# Designing an antibody Fv against G/U mismatch-specific DNA glycosylase

The target is a bacterial G/U mismatch-specific DNA glycosylase: MLTDIIANHIEVIFCGINPGLKSSNDGFHFSGRSNRFWKVLHQSGFTPYEIEAVNDISLLDFGYGLTTAVERATSRADELSKEEFEEALKSFTSKIIKYQPKYVAFLGKAAYKAFSKKKEILWGEQPENFCGAKVWVLPNTSGLNRGFTLDSLVTYYKEFYHTVNES

Our starting antibody Fv, numbered sequentially along each chain, is: VH: EVQLLESGGGLVQPGGSLRLSCAASGFTISMYGMAWVRQAPGKGLEWVSLLRGNSGRTYYADSVKGRFTISRDNSKNTLFLQMNRLRVEDTAVYFCVRGKGPGLLYAALWGRGTLVTVSS VL: DIQMTQSPSTLSASVGDRVTMTCRASQTIYRLLAWYQQKPGKAPKLLIYQASTLHSGIPSRFSGSGSGTEFTLTISSLQPDDVATYYCQQYEFDDTFGLGTKVEIK

Co-folded model of the target and the binder:
Amino acid sequence: MLTDIIANHIEVIFCGINPGLKSSNDGFHFSGRSNRFWKVLHQSGFTPYEIEAVNDISLLDFGYGLTTAVERATSRADELSKEEFEEALKSFTSKIIKYQPKYVAFLGKAAYKAFSKKKEILWGEQPENFCGAKVWVLPNTSGLNRGFTLDSLVTYYKEFYHTVNES
Amino acid sequence: EVQLLESGGGLVQPGGSLRLSCAASGFTISMYGMAWVRQAPGKGLEWVSLLRGNSGRTYYADSVKGRFTISRDNSKNTLFLQMNRLRVEDTAVYFCVRGKGPGLLYAALWGRGTLVTVSS
Amino acid sequence: DIQMTQSPSTLSASVGDRVTMTCRASQTIYRLLAWYQQKPGKAPKLLIYQASTLHSGIPSRFSGSGSGTEFTLTISSLQPDDVATYYCQQYEFDDTFGLGTKVEIK
């Protein structure tokens, strides 16, 4: 079972689709060797070093949280049903209302598409807020996402990094 | 050496104002979450106000909202707490604190504190 | 808000003793707990964060354990320098501190 990395005063909540089987078994977010999340966060500027999955809770020290839209672990995200996303919306909404992050970043389009009921989702900043949080949609970092290279992921995540840290 | 040094405390009458300063050395203040924590005489600890390192977004305890303002001057590497409409209940030692990174969930570094006494 | 209860309020022990104190949360805070040491007239000092991670420069005789609602700070061999009040603090929501455990030498 994978525990959310959320706490008081979080600036950004990253929301993955659901746990992979290895991450769920290990109890650490994005612990699969093929997942590029921790490397992408580092190379885009969110973290000053590549966090090891066993130390995933240290993400909080940088003001960022991490959750998944659906709690059920699968080998592939396309195994999830519409009903699962609809049920997950209630739990996710409660989290956002409680912790009031400035940003929610969905990792991949699937969760936000289900939550928003929109037919088309574009990458980047979304026009509507979610429970007061600004919404970004970023490419999923799974190694199974063969449509995105590491460099292209870093490009998308770096744009978000600059938005969060501009002032 | 990494350190925080508070100043600006003193005796003030109810309804008065004080401005606390916290000079930071050995690190860049804008890269870290910064906060004020207070301790009334003989009592425990209470978070007063927080300023995030990433965005500069601020938070306040309910007991001080509308009366206190946290701010920083990055060119002087200094954190401030402007305290207005002071009450006797605000009497405490005020500590400047820093997080481990731009988020601030717990205080990794503490200053020595500065005493604020609100009394007629 | 989340209430933090520390026990005992005062603890007396001899040099060399193993000392334990507890911190209980009114609802789950997972592992989002820090421990501080405060000597009389001094600022607090961070000992432990994330329930069990020892802060840099803290002696290894200090350790923390627990998750959910019950947490323990342990001093494996009490030293005179450990005379202090120990506070826990949760950071899951609302950032509350406990009222402290005062440790004294017999």
């Amino acid at each position: 079972m994978l525990t959310d990395i959320i706490a008081n005063h979080i600036e950004v909540i990253f929301c993955g689709i659901n746990p992979g089987l290895k991450s769920s078994n290990d109890g650490f977010h994005f612990s699969g060797r093929s997942n590029r999340f921790w490397k992408v966060l580092h190379q885009s500027g969110f973290t000053p070093y590549e966090i090891e999955a066993v130390n995933d809770i240290s993400l909080l020290d940088f003001g960022y949280g991490l959750t998944t839209a659906v709690e059920r672990a699968t080998s592939r995200a396309d195994e999830l049903s519409k009903e699962e996303f609809e049920e997950a919306l209630k739990s996710f909404t409660s989290k956002i209302i409680k912790y009031q992050p400035k940003y929610v970043a969905f990792l991949g389009k699937a969760a936000y598409k289900a939550f928003s009921k929109k037919k088309e989702i574009l990458w980047g900043e979304q026009p509507e807020n979610f429970c007061g949080a600004k919404v970004w949609v970023l490419p999923n970092t799974s190694g199974l996402n063969r449509g995105f290279t590491l460099d292209s992921l870093v490009t998308y995540y770096k744009e978000f990094y600059h938005t969060v840290n501009e002032s | 050496e990494v350190q925080l040094l508070e100043s600006g405390g003193g005796l003030v009458q109810p309804g008065g104002s004080l401005r606390l300063s916290c000079a930071a050395s050995g690190f860049t203040i804008s890269m870290y979450g910064m906060a004020w924590v207070r301790q009334a005489p003989g009592k425990g600890l209470e978070w007063v106000s927080l300023l995030r390192g990433n965005s500069g977004r601020t938070y306040y305890a309910d007991s001080v909202k509308g009366r206190f303002t946290i701010s920083r001057d990055n060119s002087k590497n200094t954190l401030f707490l402007q305290m207005n409409r002071l009450r006797v209940e605000d009497t405490a030692v005020y500590f400047c604190v820093r997080g481990k990174g731009p988020g601030l969930l717990y205080a990794a570094l503490w200053g020595r504190g500065t005493l604020v006494t609100v009394s007629s | 808000d989340i209430q933090m209860t520390q026990s005992p309020s005062t603890l007396s022990a001899s040099v060399g003793d193993r000392v334990t104190m507890t911190c209980r949360a009114s609802q789950t805070i997972y592992r989002l707990l820090a421990w501080y040491q405060q000597k009389p007239g001094k600022a607090p000092k961070l000992l432990i964060y994330q329930a069990s991670t020892l802060h840099s420069g803290i002696p290894s005789r200090f350790s923390g354990s627990g998750s959910g609602t019950e947490f323990t700070l342990t001093i494996s061999s009490l030293q005179p320098d450990d005379v202090a009040t120990y506070y826990c603090q949760q950071y899951e929501f609302d950032d509350t501190f406990g009222l402290g455990t005062k440790v004294e030498i017999k």

Every structure here is computed, and every effect on binding is judged from those predicted interfaces rather than measured.

1. We begin with light-chain Glu92Asp, in CDR-L3, which is predicted to weaken binding greatly. The glutamate forms a salt bridge with target Lys98, both hydrogen-bonds to and rests against target Tyr99, and pairs its backbone with that of target Asn8. With aspartate, the antibody cannot be placed reliably on the target, so we have no new contacts to inspect. Aspartate keeps the charge but is one methylene shorter, which suggests that reach matters here. We keep the glutamate.

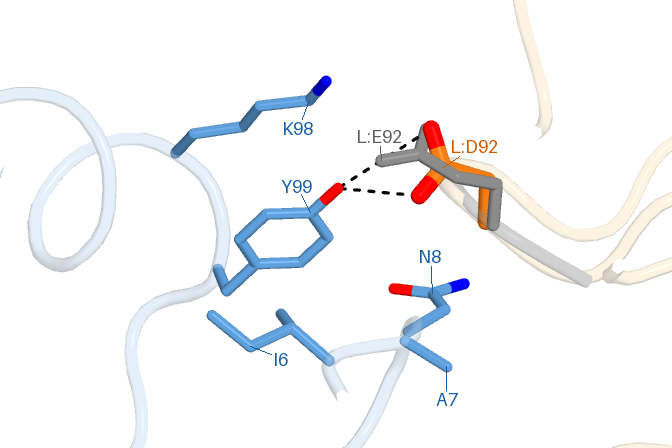
Light-chain Glu92Asp is shown with the old side chain in gray, the new one in orange, and target residues including Asn8, Lys98 and Tyr99 in blue. Throughout, dashed lines are the polar contacts of just the one model drawn; the description keeps to bonds found in a majority of the models.

2. Next comes light-chain Leu32Phe, in CDR-L1, and predicted binding is much weaker. Leucine sits against target Ala7 and Ile57, a small nonpolar patch well suited to an aliphatic side chain. The phenylalanine candidate gives no trustworthy arrangement of the complex. Its ring is also hydrophobic, but may be too large and rigid for the space. The starting sequence remains our working design.

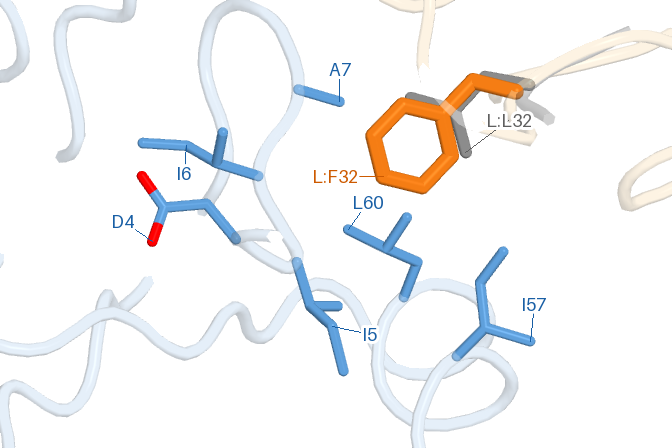
Light-chain Leu32Phe appears beside target Ala7, Ile57 and Leu60.

3. In CDR-H3, heavy-chain Gly101Leu is predicted to weaken binding sharply. Glycine only grazes target Asp61, and with leucine the binding geometry becomes uncertain. There is little direct contact to lose, so the cause may lie in the loop itself: glycine permits backbone turns and close approaches that other residues find difficult. Glycine stays.

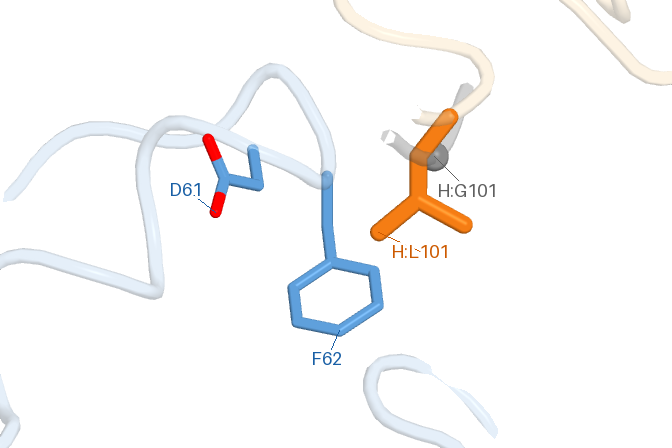
Heavy-chain Gly101Leu is drawn with target Asp61 and Phe62.

4. With heavy-chain Ser55Asn, in CDR-H2, predicted binding is stronger. Serine hydrogen-bonds to target Glu11, and asparagine preserves that bond. Nearby, heavy-chain Arg52 gains a hydrogen bond to the backbone of target Phe62. The longer amide may satisfy the same carboxylate while letting the loop settle more favorably. We carry Asn55 into the working design.

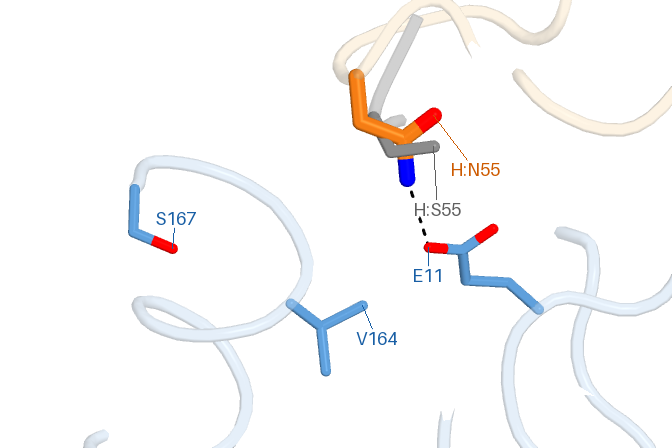
Heavy-chain Ser55Asn is seen among target Glu11, Val164 and Ser167.

5. Back in CDR-L1, light-chain Arg31Leu makes predicted binding much weaker. Arginine lies against target Ile57, whereas leucine hardly reaches it. You might expect leucine to be the natural partner for isoleucine, but arginine has a long hydrocarbon stem that can also pack. Its reach, or its charge near acidic target residues, may be what is missed. We retain the arginine.

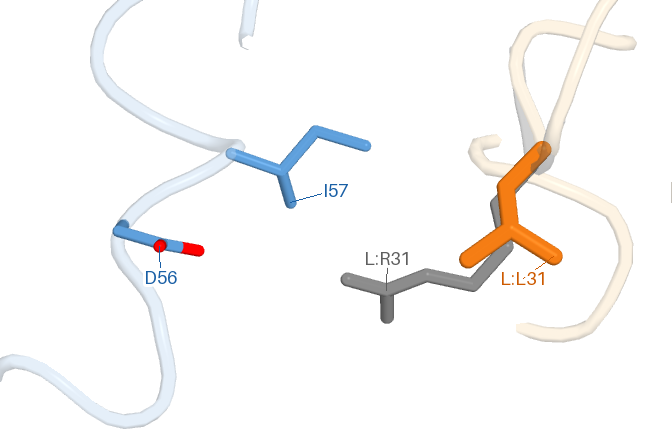
Light-chain Arg31Leu is shown near target Asp56 and Ile57.

6. The mutation light-chain Asp94Leu, in CDR-L3, is predicted to weaken binding substantially. Both residues make only glancing contact with target Asn8. The visible change is next door, where light-chain Asp95 loses its hydrogen bond to target His9. A reasonable inference is that Asp94 helps shape the loop so that its neighbor can engage the target. The working design is unchanged.

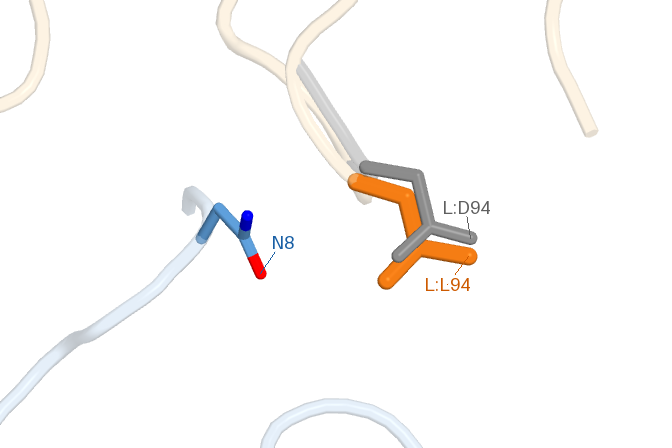
Light-chain Asp94Leu appears with target Asn8.

7. Now take heavy-chain Arg57Val, in CDR-H2, for which predicted binding is weaker. In the working design, this arginine brushes target Ile10, Glu11, Gln100 and Lys102. Valine maintains no consistent contact with the target. A short, neutral side chain probably gives up both the reach and some attraction to Glu11, so even light contacts may be worth preserving. Arg57 remains.

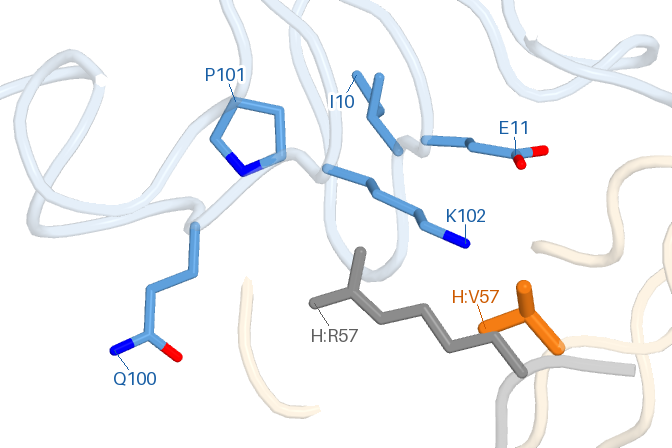
Heavy-chain Arg57Val is drawn alongside target Ile10, Glu11, Gln100 and Lys102.

8. Heavy-chain Gly101Tyr returns us to CDR-H3 and is predicted to weaken binding. Where glycine scarcely meets the target, tyrosine presses against target Asp61 and Phe62, and heavy-chain Arg57 picks up contact with target Lys102. But heavy-chain Lys100 loses its packing against Asp61, and heavy-chain Pro102 loses its packing against Phe62. The ring seems to win contacts at its neighbors' expense. Together with the leucine result, this suggests that the loop sits best with glycine, which we keep.

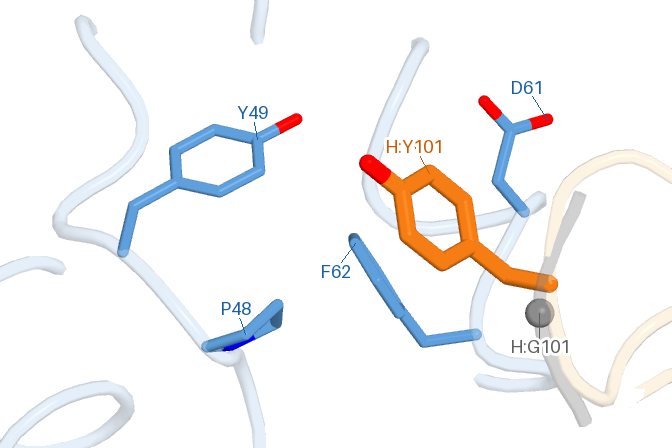
Heavy-chain Gly101Tyr is shown with target Pro48, Tyr49, Asp61 and Phe62.

9. One position along, heavy-chain Pro102Tyr gives weaker predicted binding. Proline rests on target Phe62. Tyrosine keeps that contact and adds a backbone-to-backbone hydrogen bond with target Asp61, while heavy-chain Arg57 gains packing against target Glu11 and Lys102. These gains do not explain the outcome, although accommodating a large ring could carry a hidden cost. We set this candidate aside.

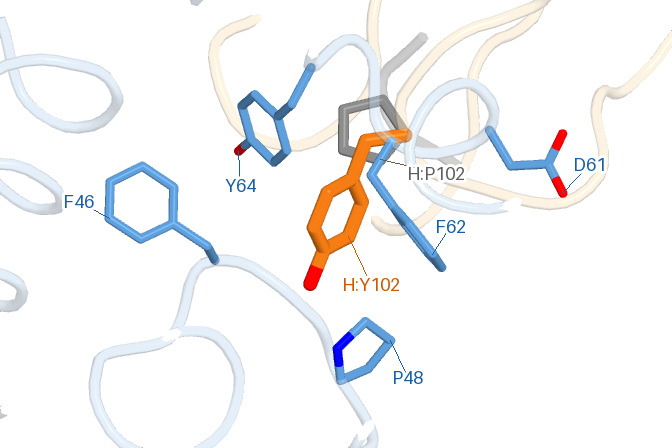
Heavy-chain Pro102Tyr appears among target Phe46, Asp61, Phe62 and Tyr64.

10. Our next candidate carries heavy-chain Arg57Lys, and its predicted binding is far weaker. Arginine's light contacts around target Glu11 and Gln100 give way to a complex with no dependable orientation. Lysine keeps the positive charge, so charge alone appears insufficient. Neither lysine nor valine has arginine's flat guanidinium group, which may matter, but the contacts do not tell us why lysine fares worse. We stay with arginine.

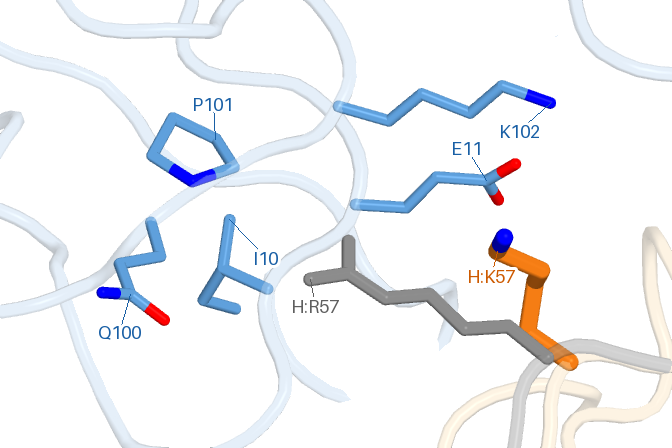
Heavy-chain Arg57Lys is seen near target Glu11, Gln100 and Lys102.

11. Heavy-chain Pro102Ala, in CDR-H3, is predicted to strengthen binding. Proline's packing against target Phe62 is replaced by only faint contact with Asp61 and Phe62, so added contact cannot be the reason. Alanine frees the backbone from the proline ring without bringing tyrosine's bulk, and this may let the loop sit more comfortably. Ala102 joins Asn55 in the working design.

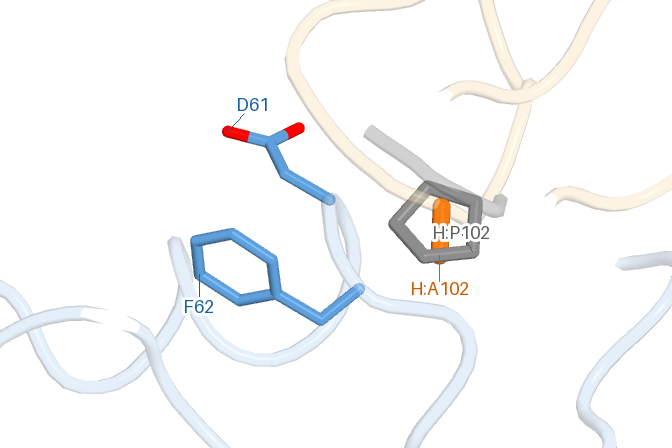
Heavy-chain Pro102Ala is drawn beside target Asp61 and Phe62.

12. With heavy-chain Arg52His, in CDR-H2, predicted binding becomes weaker. Arginine lies along target Glu11 and hydrogen-bonds to target Tyr64, Asn165 and the backbone of Phe62. Histidine retains only the Glu11 packing. Heavy-chain Asn55 also loses a hydrogen bond to the backbone of target Val164, although heavy-chain Arg57 gains contact with Glu11. Histidine is probably too short, and has too few donors, to span this network. We keep Arg52.

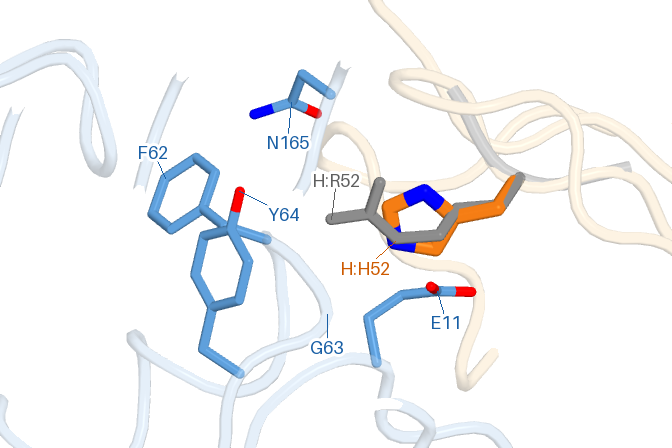
Heavy-chain Arg52His is shown among target Glu11, Phe62, Tyr64 and Asn165.

13. We turn to heavy-chain Ala102Ile, which is predicted to weaken binding greatly. Isoleucine restores packing against target Phe62, which alanine only skims. Yet proline, tyrosine and isoleucine all make that contact, and the predictions prefer alanine to each. Isoleucine branches close to the backbone, so it may crowd or constrain the loop. Alanine holds its place.

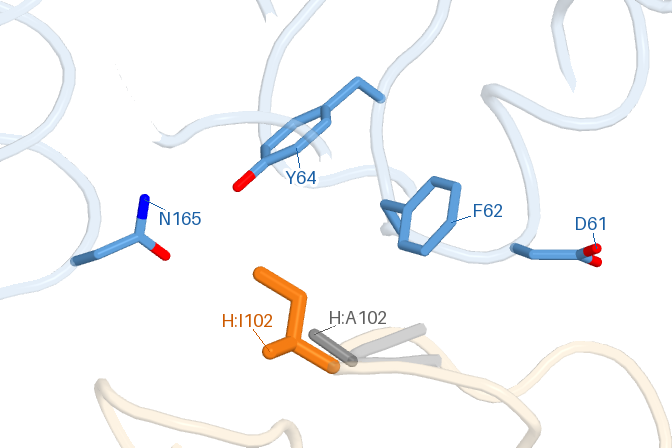
Heavy-chain Ala102Ile appears with target Asp61, Phe62, Tyr64 and Asn165.

14. For light-chain Phe93Leu, in CDR-L3, predicted binding is stronger. Both side chains nestle against target Lys98 and Tyr99, so the contacts offer no clear explanation. Leucine may simply fit the lysine stem and tyrosine ring more easily than phenylalanine does. We add Leu93 to the working design.

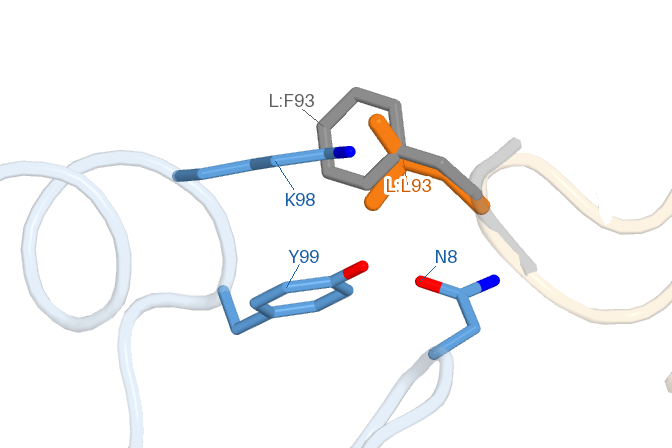
Light-chain Phe93Leu is drawn with target Asn8, Lys98 and Tyr99.

15. In CDR-H3, heavy-chain Leu105Asn is predicted to strengthen binding. Leucine makes nonpolar contact with target Ala7 and Leu60, and asparagine exchanges this for a hydrogen bond to the backbone of target Asn8. Heavy-chain Ala102 also gains a backbone-to-backbone hydrogen bond with target Asp61. Although this spot looks hydrophobic, it offers a polar backbone group, and satisfying that group may help seat the loop. We adopt Asn105.

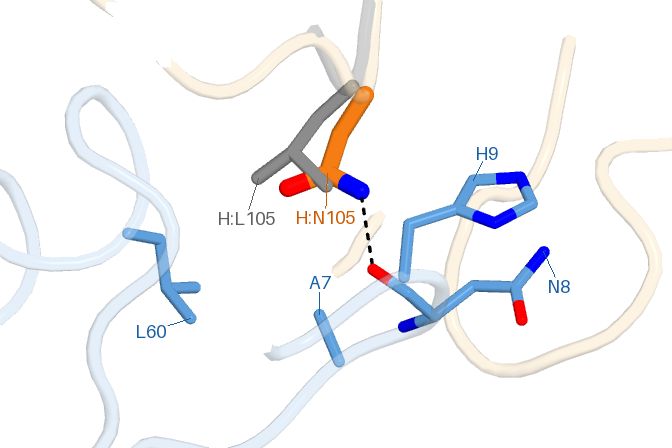
Heavy-chain Leu105Asn is seen beside target Ala7, Asn8, His9 and Leu60.

The best design overall combines heavy-chain Ser55Asn, Pro102Ala and Leu105Asn with light-chain Phe93Leu. Its predicted binding is much stronger than that of the starting antibody, and its interface is modelled with confidence.

Its sequence is: VH: EVQLLESGGGLVQPGGSLRLSCAASGFTISMYGMAWVRQAPGKGLEWVSLLRGNNGRTYYADSVKGRFTISRDNSKNTLFLQMNRLRVEDTAVYFCVRGKGAGLNYAALWGRGTLVTVSS VL: DIQMTQSPSTLSASVGDRVTMTCRASQTIYRLLAWYQQKPGKAPKLLIYQASTLHSGIPSRFSGSGSGTEFTLTISSLQPDDVATYYCQQYELDDTFGLGTKVEIK

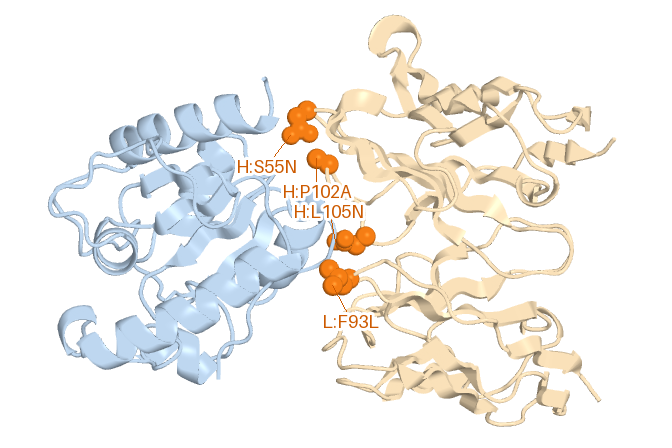
The whole final complex is shown with the target in pale blue, the antibody in pale orange, and the side chains that differ from the start as orange spheres.

So what does this target want from a binder? Around target Asn8 and His9, the predictions favor well-placed hydrogen bonds. These come from the backbones of light-chain Tyr91 and Glu92, from light-chain Asp95 and from heavy-chain Asn105, while heavy-chain Leu50 and Tyr59 rest against His9. At target Lys98 and Tyr99, they favor the full reach of glutamate at light-chain 92, with an aliphatic leucine beside it at 93.

Around target Glu11 and Asn165, the predictions favor hydrogen-bond donors of sufficient length: arginines at heavy-chain 52 and 57, the latter forming a salt bridge with Glu11 in the final model, and asparagine at 55. Against target Asp61 and Phe62, they favor small residues, glycine at heavy-chain 101 and alanine at 102. Here the backbones of heavy-chain Ala102 and Gly103 bond to Asp61, supported by heavy-chain Lys100 and Tyr106.

The predictions argue against bulk at heavy-chain 101 and 102, phenylalanine at light-chain 32, and shorter substitutes for the long charged side chains, even when the charge is preserved. They also disfavor leucine in place of light-chain Arg31 or Asp94. Across this surface, they tend to favor accurate polar contacts and uncrowded loops over extra hydrophobic bulk.